Designing a nanobody against phosphoserine phosphatase

The target, a phosphoserine phosphatase from Candidatus Thioglobus sp. (possibly one domain of it): MRQKIEPILLEKAQKVVDLHKSQGDTLLVITATNSFITWPIVRRYGIENLIATEPEVKDGRFTGKVSGIPCYKHGKIDNLMPWLKEKQETLTDSTFYSDSNNDLPLLRLVNRPVAVNADPILTEVARQNGWEVLNWMS

The starting binder, a nanobody: EVQLVESGGGQVETGGSLRLSCQASGSTSGIENMAWFRQRPGKEREFVATIDVGTGPPTYGSSVKGRFTISRDNAKSTVYLQMNSLKPEDTAVYYCYANRYRQFSWGQGTQVTVSS

Here is the predicted structure of the unmutated complex.
């Protein structure tokens, strides 16, 4: 199971994380944001797995480029699949929470797609496909 | 704040074509993507097409794929919707949409009427 937590630490988000933990689910954040920025937020929610866009580092300095495949749109799938294989996990019974239509490729692959605080495009796609739609900001 | 103004709507016969325009003004430098939605009579607003300001292919709703083409002119802060092979079912108010850092802006809409 994976969750996008980029914008805000929220009581509703923490409750969902705690529920999945109590069920023994594997928790992962997958994000286009780099890991240097994202790790403090992810760990505050008690999540120990992160796939993020990695900045390129040479001689101890950031180059301004991205190392490997950017974790964006279909690139989230490309980064996720090797991770699942390494962990001996699959997308069976997976739940994915997302706020962005950019995540539609991955949302279409998971067992339980959930639109949370979604943009208007994702909201409409979720409606058409009968996906859960939640608002954690209100 | 981003303001959006649609134009190019009107009446056309089945099988015809129209080109809609949407010009963005105001704080346009932060726009991440723009899109077209439409609201057919008695229906909920529905997604038509979207285009990122950056790279990547446009995305289309299934009912318009192959018939409609979204494009942009960054110098004019304008997106277009080329509508070909129009059907009576395409009759709707067409709305322009822009996303700037999750601030979602909508135009006032332009009417498209496709007659038999």
């Amino acid at each position: 199971m994976r969750q996008k937590i980029e914008p805000i630490l929220l009581e509703k988000a923490q409750k969902v994380v705690d529920l999945h933990k109590s069920q023994g689910d594997t928790l992962l954040v997958i994000t286009a944001t780099n890991s240097f920025i994202t790790w403090p937020i992810v760990r505050r929610y008690g999540i120990e797995n992160l796939i993020a866009t990695e900045p390129e580092v040479k001689d101890g300095r950031f180059t301004g480029k991205v190392s490997g495949i950017p974790c964006y749109k279909h690139g989230k799938i490309d980064n996720l699949m090797p991770w699942l294989k390494e962990k001996q996990e699959t997308l069976t019974d997976s739940t994915f929470y997302s706020d962005s239509n950019n995540d539609l490729p991955l949302l279409r692959l998971v067992n339980r797609p959930v639109a949370v605080n979604a943009d208007p495009i994702l909201t409409e796609v979720a409606r058409q496909n009968g996906w859960e739609v939640l608002n954690w900001m209100s | 704040e981003v303001q959006l103004v649609e134009s190019g709507g009107g009446q056309v016969e089945t099988g015809g074509s129209l080109r809609l325009s949407c010009q963005a003004s105001g704080s346009t430098s932060g726009i991440e993507n723009m899109a077209w939605f439409r609201q057919r009579p008695g229906k909920e607003r529905e997604f038509v097409a979207t285009i990122d300001v950056g790279t990547g292919p446009p995305t289309y709703g299934s009912s318009v794929k192959g018939r409609f083409t979204i494009s942009r002119d960054n110098a004019k802060s304008t997106v277009y919707l080329q509508m070909n092979s129009l059907k009576p079912e395409d009759t709707a108010v067409y709305y322009c949409y822009a996303n700037r850092y999750r601030q979602f802006s909508w135009g006032q809409g332009t009417q498209v009427t496709v007659s038999s």

The site on the target combines helix residues (Leu104, Arg108, Pro120, Ile121, Glu124, Val125, Gln128 and Asn129) with loop residues (Tyr72, Lys73, Asp99, Asn101, Asn102, Asn117, Ala118 and Asp119). Numbering runs sequentially along each chain and follows no antibody scheme. All structures and effects on binding described here are computed predictions, not laboratory measurements.

1. Would Y101R/R102K/Q103R/F104Y in the binder's CDR3 help or hurt the starting design, which has no reliable pose and so no contacts to assign? Hurt, by prediction. The variant cannot be placed with confidence either, so contacts offer no explanation, and the starting sequence stays.

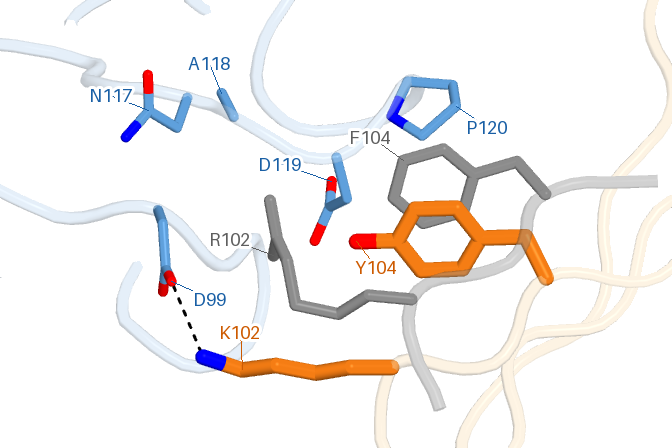
R102K and F104Y near target Asp99, Asn117, Asp119 and Pro120, with old side chains in gray, new ones in orange and target residues in blue. Only one of the repeated predictions is pictured each time, with dashes for its possible hydrogen bonds; only those that persist from model to model count as bonds in the text.

2. Weaker or stronger: the binder with T55D/T59Y/N99D/F104Y, at CDR2 and CDR3 positions that have no defined partners in the starting design? Stronger, as modelled, and a pose emerges. Binder Tyr59 rests against target Leu104 and Arg108, and binder Tyr104 against target Asp119 and Pro120. Binder Asp99 hydrogen-bonds to target Asn101, despite the like charge of target Asp119 nearby, while binder Asp55 finds no lasting partner. The broad rings may anchor the nanobody at separate patches, though no single substitution can take the credit. All four are carried forward.

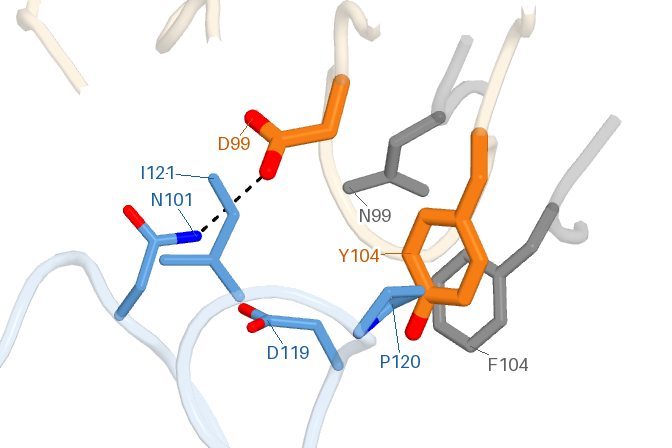
F104Y and N99D beside target Asn101, Asp119, Pro120 and Ile121.

3. Binder Asp52 in CDR2 lies against target Lys73 and forms a salt bridge with it. How does D52E affect the bound state? It is predicted to be destabilised, and the pose becomes uncertain. Glutamate keeps the charge but adds a methylene group, which suggests that the pairing with lysine depends on side-chain length.

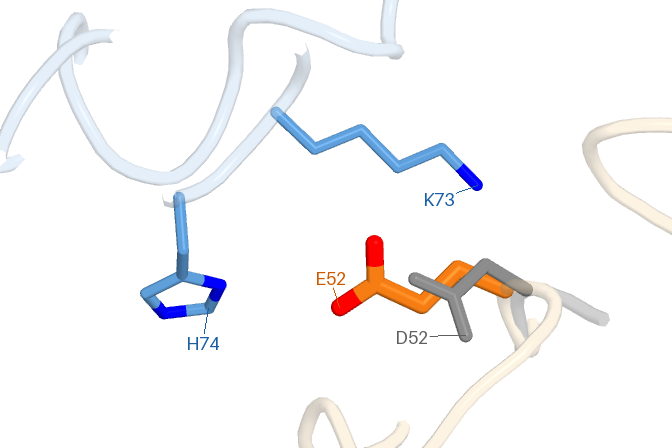
D52E with target Lys73 and His74.

4. Binder Asn33 hydrogen-bonds to target Asn101 and Asn102, and binder Asp52 pairs with target Lys73. In CDR3, Tyr97 covers target Pro120 and Ile121, and Tyr104 target Asp119 and Pro120. Would N33Y/D52Y/Y97L/Y104M help or hurt? Hurt, and by a large predicted margin, with no dependable pose left. Bulky rings may crowd the polar contacts while aromatic packing is lost elsewhere, but these effects cannot be separated.

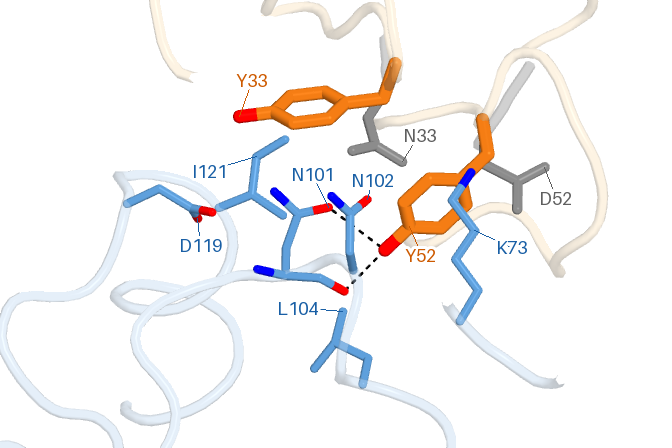
N33Y and D52Y among target Lys73, Asn101, Asn102, Leu104 and Ile121.

5. Binder Glu32 in CDR1 hydrogen-bonds to target Tyr72 and Asn102 and has a backbone hydrogen bond with target Lys73, while binder Tyr59 meets target Leu104 and Arg108. Is the binder weaker or stronger with E32K/Y59I? Weaker, in the prediction, and the pose shifts. Binder Lys32 holds no steady contact, and binder Ile59 reaches only target Leu104. Binder Asn33 loses its hydrogen bonds to target Asn101 and Asn102, and framework Phe47 leaves target Glu124. New hydrogen bonds, from binder Asp52 to target Tyr72 and from the backbone of binder Tyr60 to target Arg108, do not appear to compensate. A positive charge near target Lys73, the missing ring, or both may be responsible.

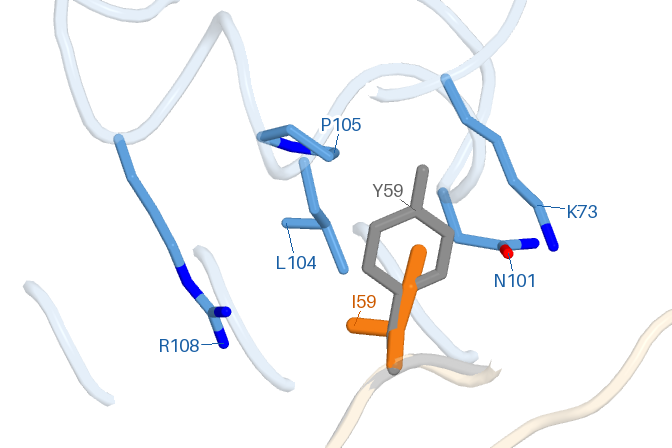
Y59I near target Leu104, Pro105 and Arg108, with the old binder laid onto the new pose.

6. What does Y104V do to the bound state, given that binder Tyr104 lies over target Asp119 and Pro120? It destabilises the modelled complex. The valine makes no consistent contact, and binder Arg102 loses its hydrogen bond to the backbone of target Asn117. Aromatic rings often stack well on proline, and this one may also steady the neighbouring part of CDR3.

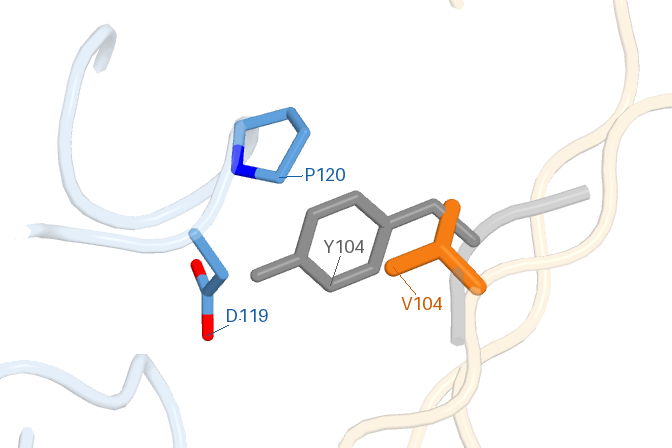
Y104V beside target Asp119 and Pro120.

7. Between them, binder Glu32 and Asn33 hydrogen-bond to target Tyr72, Lys73, Asn101 and Asn102. Would E32D/N33D help or hurt the interaction? Hurt badly, according to the prediction, and the binder has no clear placement. The substitutions look mild, but one shortens a side chain and the other swaps a hydrogen-bond donor for a negative charge. Either could upset this polar network.

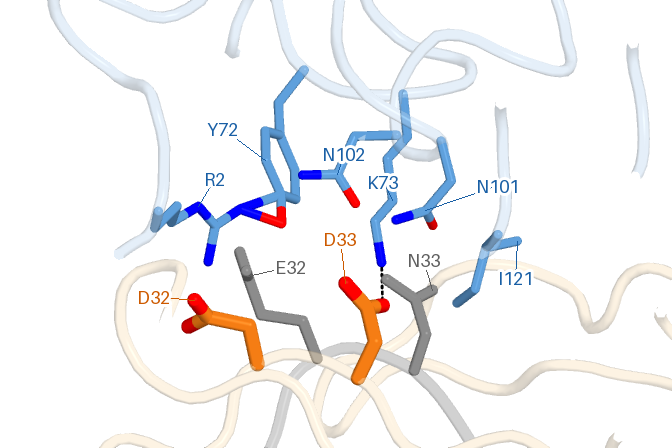
E32D and N33D with target Tyr72, Lys73, Asn101 and Asn102.

8. Binder Thr50 sits against target Ile121, and binder Tyr101 only grazes target Asp99. Weaker or stronger with T50V/Y101G? Stronger, as computed, and this becomes the best design so far. Binder Val50 still meets target Ile121, while binder Gly101 has no stable contact. Valine has a methyl where threonine has a hydroxyl, which plausibly suits a nonpolar neighbour, and glycine may let CDR3 bend more easily. Either substitution could account for the gain.

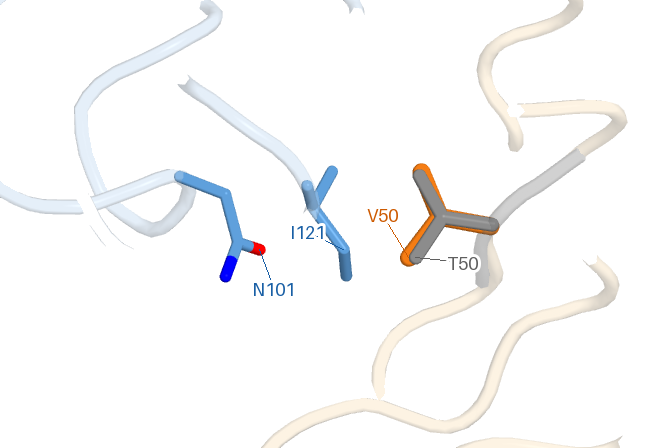
T50V next to target Asn101 and Ile121.

9. Binder Tyr59 now touches target Leu104, Arg108 and Val125 and hydrogen-bonds to target Asn129. How does the bound state respond to Y59T, a return to the starting residue? It is predicted to lose stability. Threonine merely brushes target Arg108, and binder Glu32 loses its hydrogen bonds with target Lys73 and Asn102. This step isolates position 59 and suggests that tyrosine's reach across the helices also helps keep CDR1 seated.

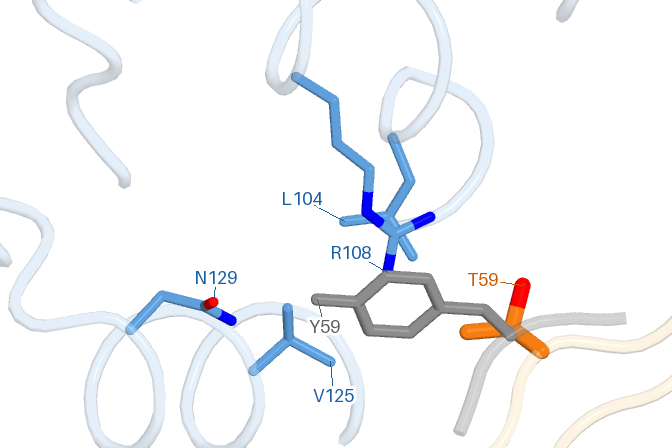
Y59T facing target Leu104, Arg108, Val125 and Asn129.

10. Would Y59Q, replacing that same tyrosine at target Leu104, Arg108, Val125 and Asn129, help or hurt? Hurt, with a large computed loss and no trustworthy pose. Glutamine can form hydrogen bonds but is flexible and lacks a broad flat face, so polar groups alone seem unable to stand in for the ring.

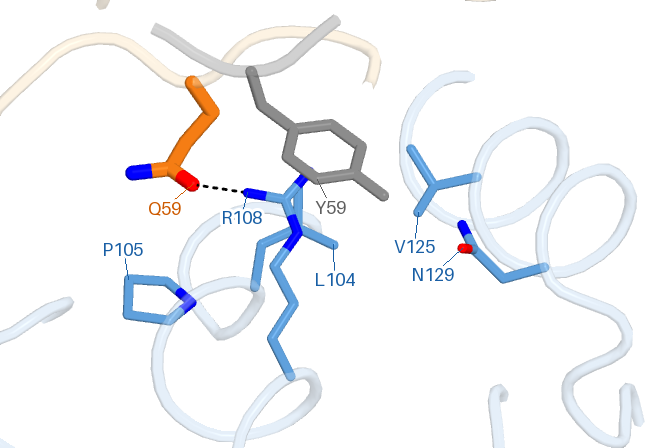
Y59Q with target Leu104, Pro105, Arg108, Val125 and Asn129.

11. Binder Arg102 in CDR3 forms a salt bridge with target Asp99 and hydrogen-bonds to the backbone of target Asp99 and Asn117. Is binding weaker or stronger with R102N? Much weaker, by prediction, and the binder's position is left in doubt. Asparagine is short and neutral, so it probably cannot replace an arginine that both complements the acid and reaches the backbone.

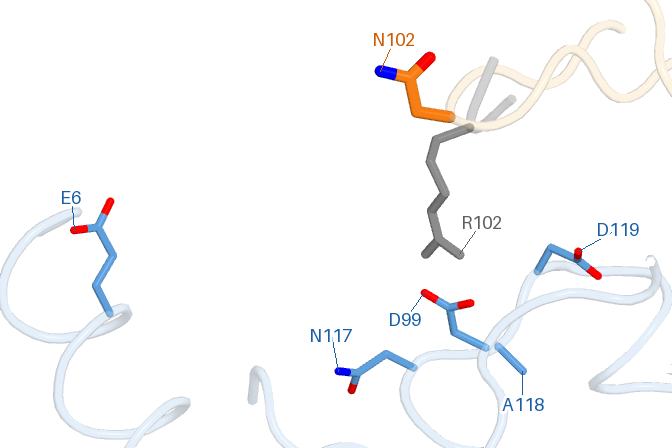
R102N near target Asp99, Asn117, Ala118 and Asp119.

12. Binder Glu32 bonds to target Tyr72, Lys73 and Asn102, and binder Asp52 pairs with that lysine. Binder Ala35 touches target Ile121, and binder Tyr97 target Pro120 and Ile121. What is the impact of E32D/A35V/D52E/Y97W on the bound state? It is strongly destabilised in the model, and no convincing pose remains. Each substitution keeps its chemical class but changes size, hinting at a close fit. D52E was unfavourable alone in step 3, and the share of the others is unknown.

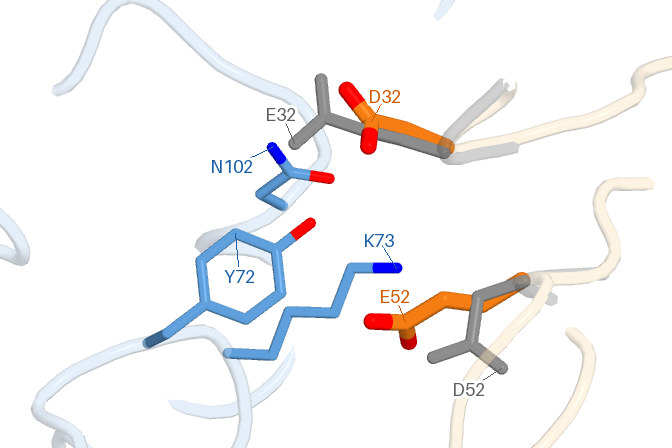
E32D and D52E by target Tyr72, Lys73 and Asn102, with the variant laid onto the earlier design's pose.

13. Would Y104L help or hurt where the binder's tyrosine covers target Asp119 and Pro120? Hurt severely, the prediction says, leaving the pose unresolved. Leucine is larger than the valine of step 6 and still no substitute. Together, the two steps suggest that this patch prefers a flat ring to a branched aliphatic side chain.

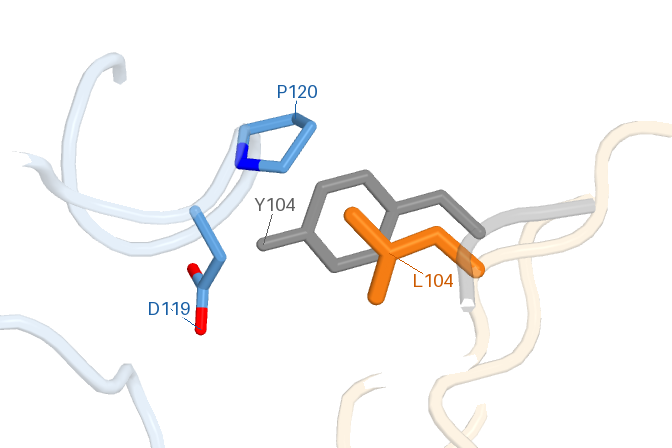
Y104L beside target Asp119 and Pro120.

14. Binder Val50 contacts target Ile121, and binder Tyr59 spans target Leu104, Arg108, Val125 and Asn129. Weaker or stronger: the binder with V50P/Y59T? Weaker, as modelled. The proline has no persistent contact, though the threonine hydrogen-bonds to target Arg108. Target Lys73 loses its backbone hydrogen bond with binder Glu32 and its packing against binder Asp52. Y59T was already unfavourable alone, so the cost of the proline is unclear.

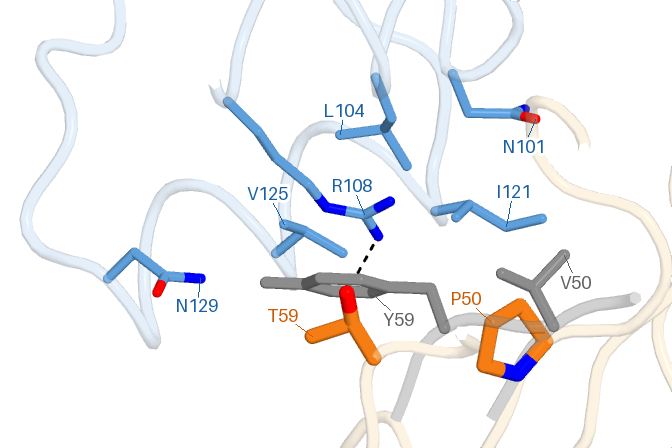
Y59T and V50P among target Leu104, Arg108, Ile121, Val125 and Asn129.

15. How does V50N, at the binder valine resting on target Ile121, change the bound state? It is computed to be less stable. The asparagine still touches target Ile121, and binder Glu32 even gains packing against target Tyr72. A likely reason is that a polar amide gives up water to sit against a hydrocarbon side chain that cannot hydrogen-bond in return.

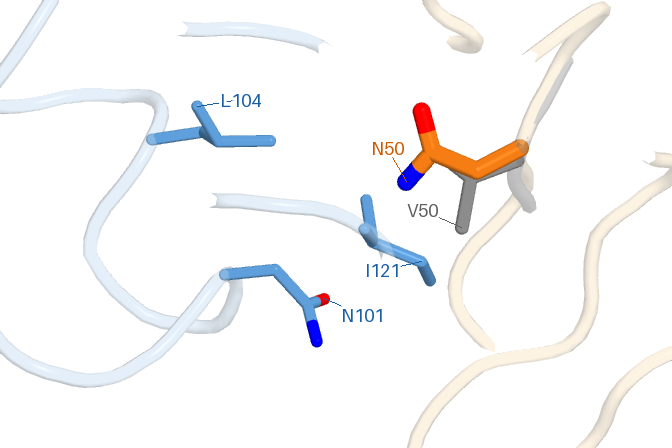
V50N with target Asn101, Leu104 and Ile121.

16. Binder Asn33 hydrogen-bonds to target Lys73, Asn101 and Asn102. Binder Asp52 and Arg102 form salt bridges with target Lys73 and Asp99 respectively, and binder Val53 has no regular partner. Would N33M/D52S/V53I/R102I help or hurt? Hurt greatly, by prediction, and the complex has no settled arrangement. Removing these charged and hydrogen-bonding groups probably strips the hold on the target's loops, in line with step 11, though no one substitution can be blamed.

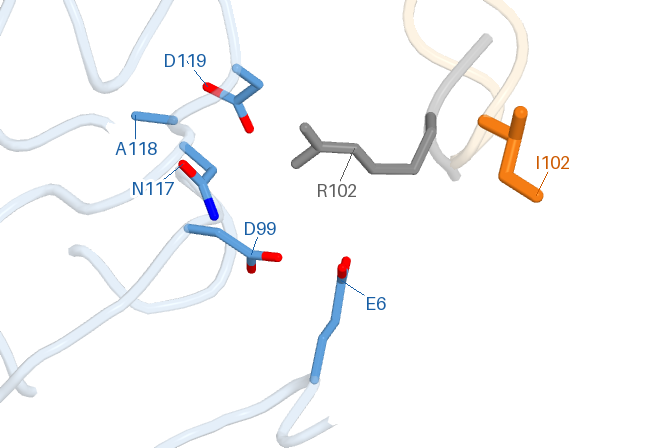
R102I near target Asp99, Asn117 and Asp119, with the variant laid onto the earlier design's pose.

17. Binder Asp52 pairs with target Lys73, binder Tyr59 lies on the helices around target Arg108, and binder Tyr97 and Tyr104 both meet target Pro120. Is the binder weaker or stronger with D52S/Y59D/Y97R/Y104L? Far weaker, as computed, with no reliable pose. Y104L alone caused a large drop in step 13. Losing the salt bridge and putting charges in place of the other rings may add to it.

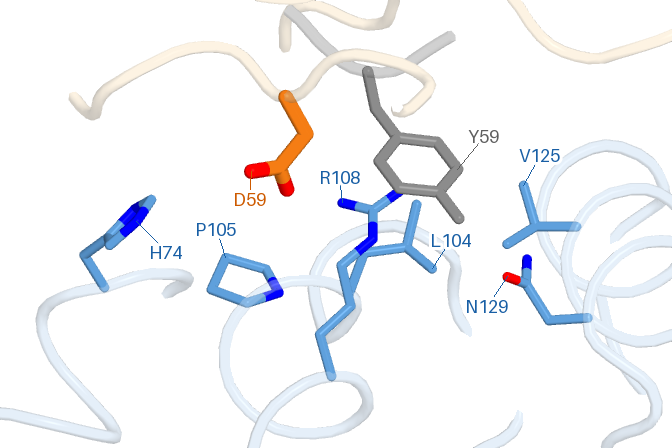
Y59D facing target Leu104, Arg108, Val125 and Asn129.

18. What does P57S do to the bound state, when binder Pro57 in CDR2 has no steady contact with the target? It is predicted to stabilise it, and the substitution is kept. The serine has no steady contact either, and binder Tyr59 stops touching target Leu104, so the contacts do not explain the gain. Releasing proline's backbone constraint may let the loop settle more comfortably.

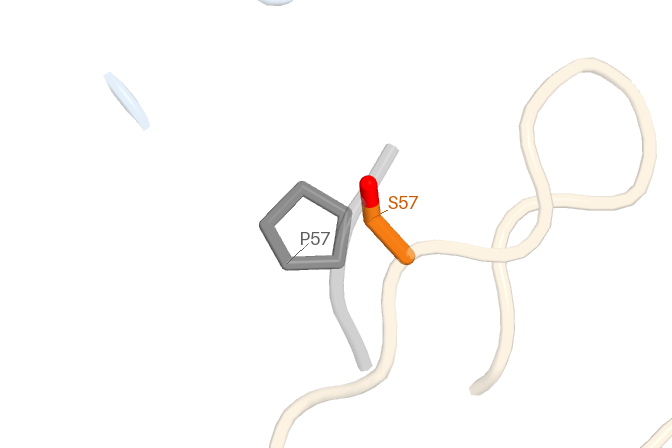
P57S, with no target residue close enough to be drawn.

The best design overall comes from step 18 and carries T50V/T55D/P57S/T59Y/N99D/Y101G/F104Y: EVQLVESGGGQVETGGSLRLSCQASGSTSGIENMAWFRQRPGKEREFVAVIDVGDGSPYYGSSVKGRFTISRDNAKSTVYLQMNSLKPEDTAVYYCYADRGRQYSWGQGTQVTVSS

Its predicted binding is far better than that of the start, and the modelled interface is moderately confident.

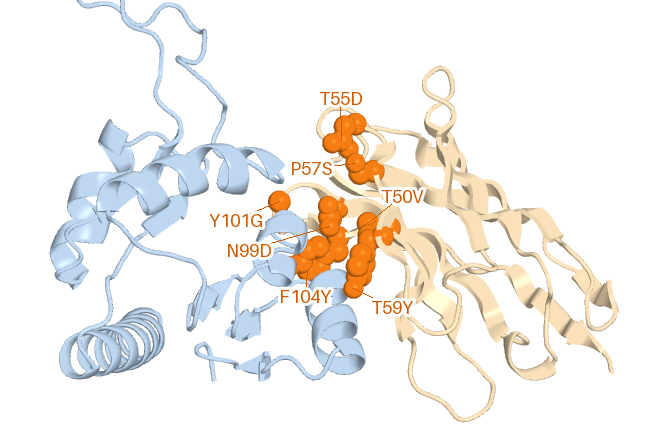
The whole final complex, with the target in pale blue, the binder in pale orange and the side chains that differ from the start as orange spheres.

What does this target want from a binder? On the helices, the predictions favour nonpolar and aromatic cover. Binder Ala35, Phe37, Phe47, Val50, Tyr97, Tyr104 and Trp106 gather around target Pro120 and Ile121, so the framework takes part alongside the CDRs, although its contacting residues were never varied. A small nonpolar side chain appears to suit binder position 50. Tyrosine is preferred to valine or leucine at binder position 104, though it was never compared with phenylalanine in isolation. It is also favoured at binder position 59, where it lies on target Arg108 and Val125 and hydrogen-bonds to target Asn129.

On the loops, the predictions favour polar side chains of matching length and charge: binder Asp52 for target Lys73, and binder Arg102 for target Asp99 and the nearby backbone. Binder Glu32 and Asn33 together serve target Tyr72, Lys73, Asn101 and Asn102, and binder Asp99 also bonds to target Asn101, though the evidence for these three comes only from combined substitutions. Away from direct contact, serine is preferred to proline at binder position 57, and glycine is at least tolerated at binder position 101.

The predictions argue against trading the rings at binder positions 59 and 104 for smaller nonaromatic side chains, placing an amide against target Ile121, lengthening binder Asp52 or removing binder Arg102. Even a substitution that preserves charge can weaken the predicted binding when it changes a side chain's reach.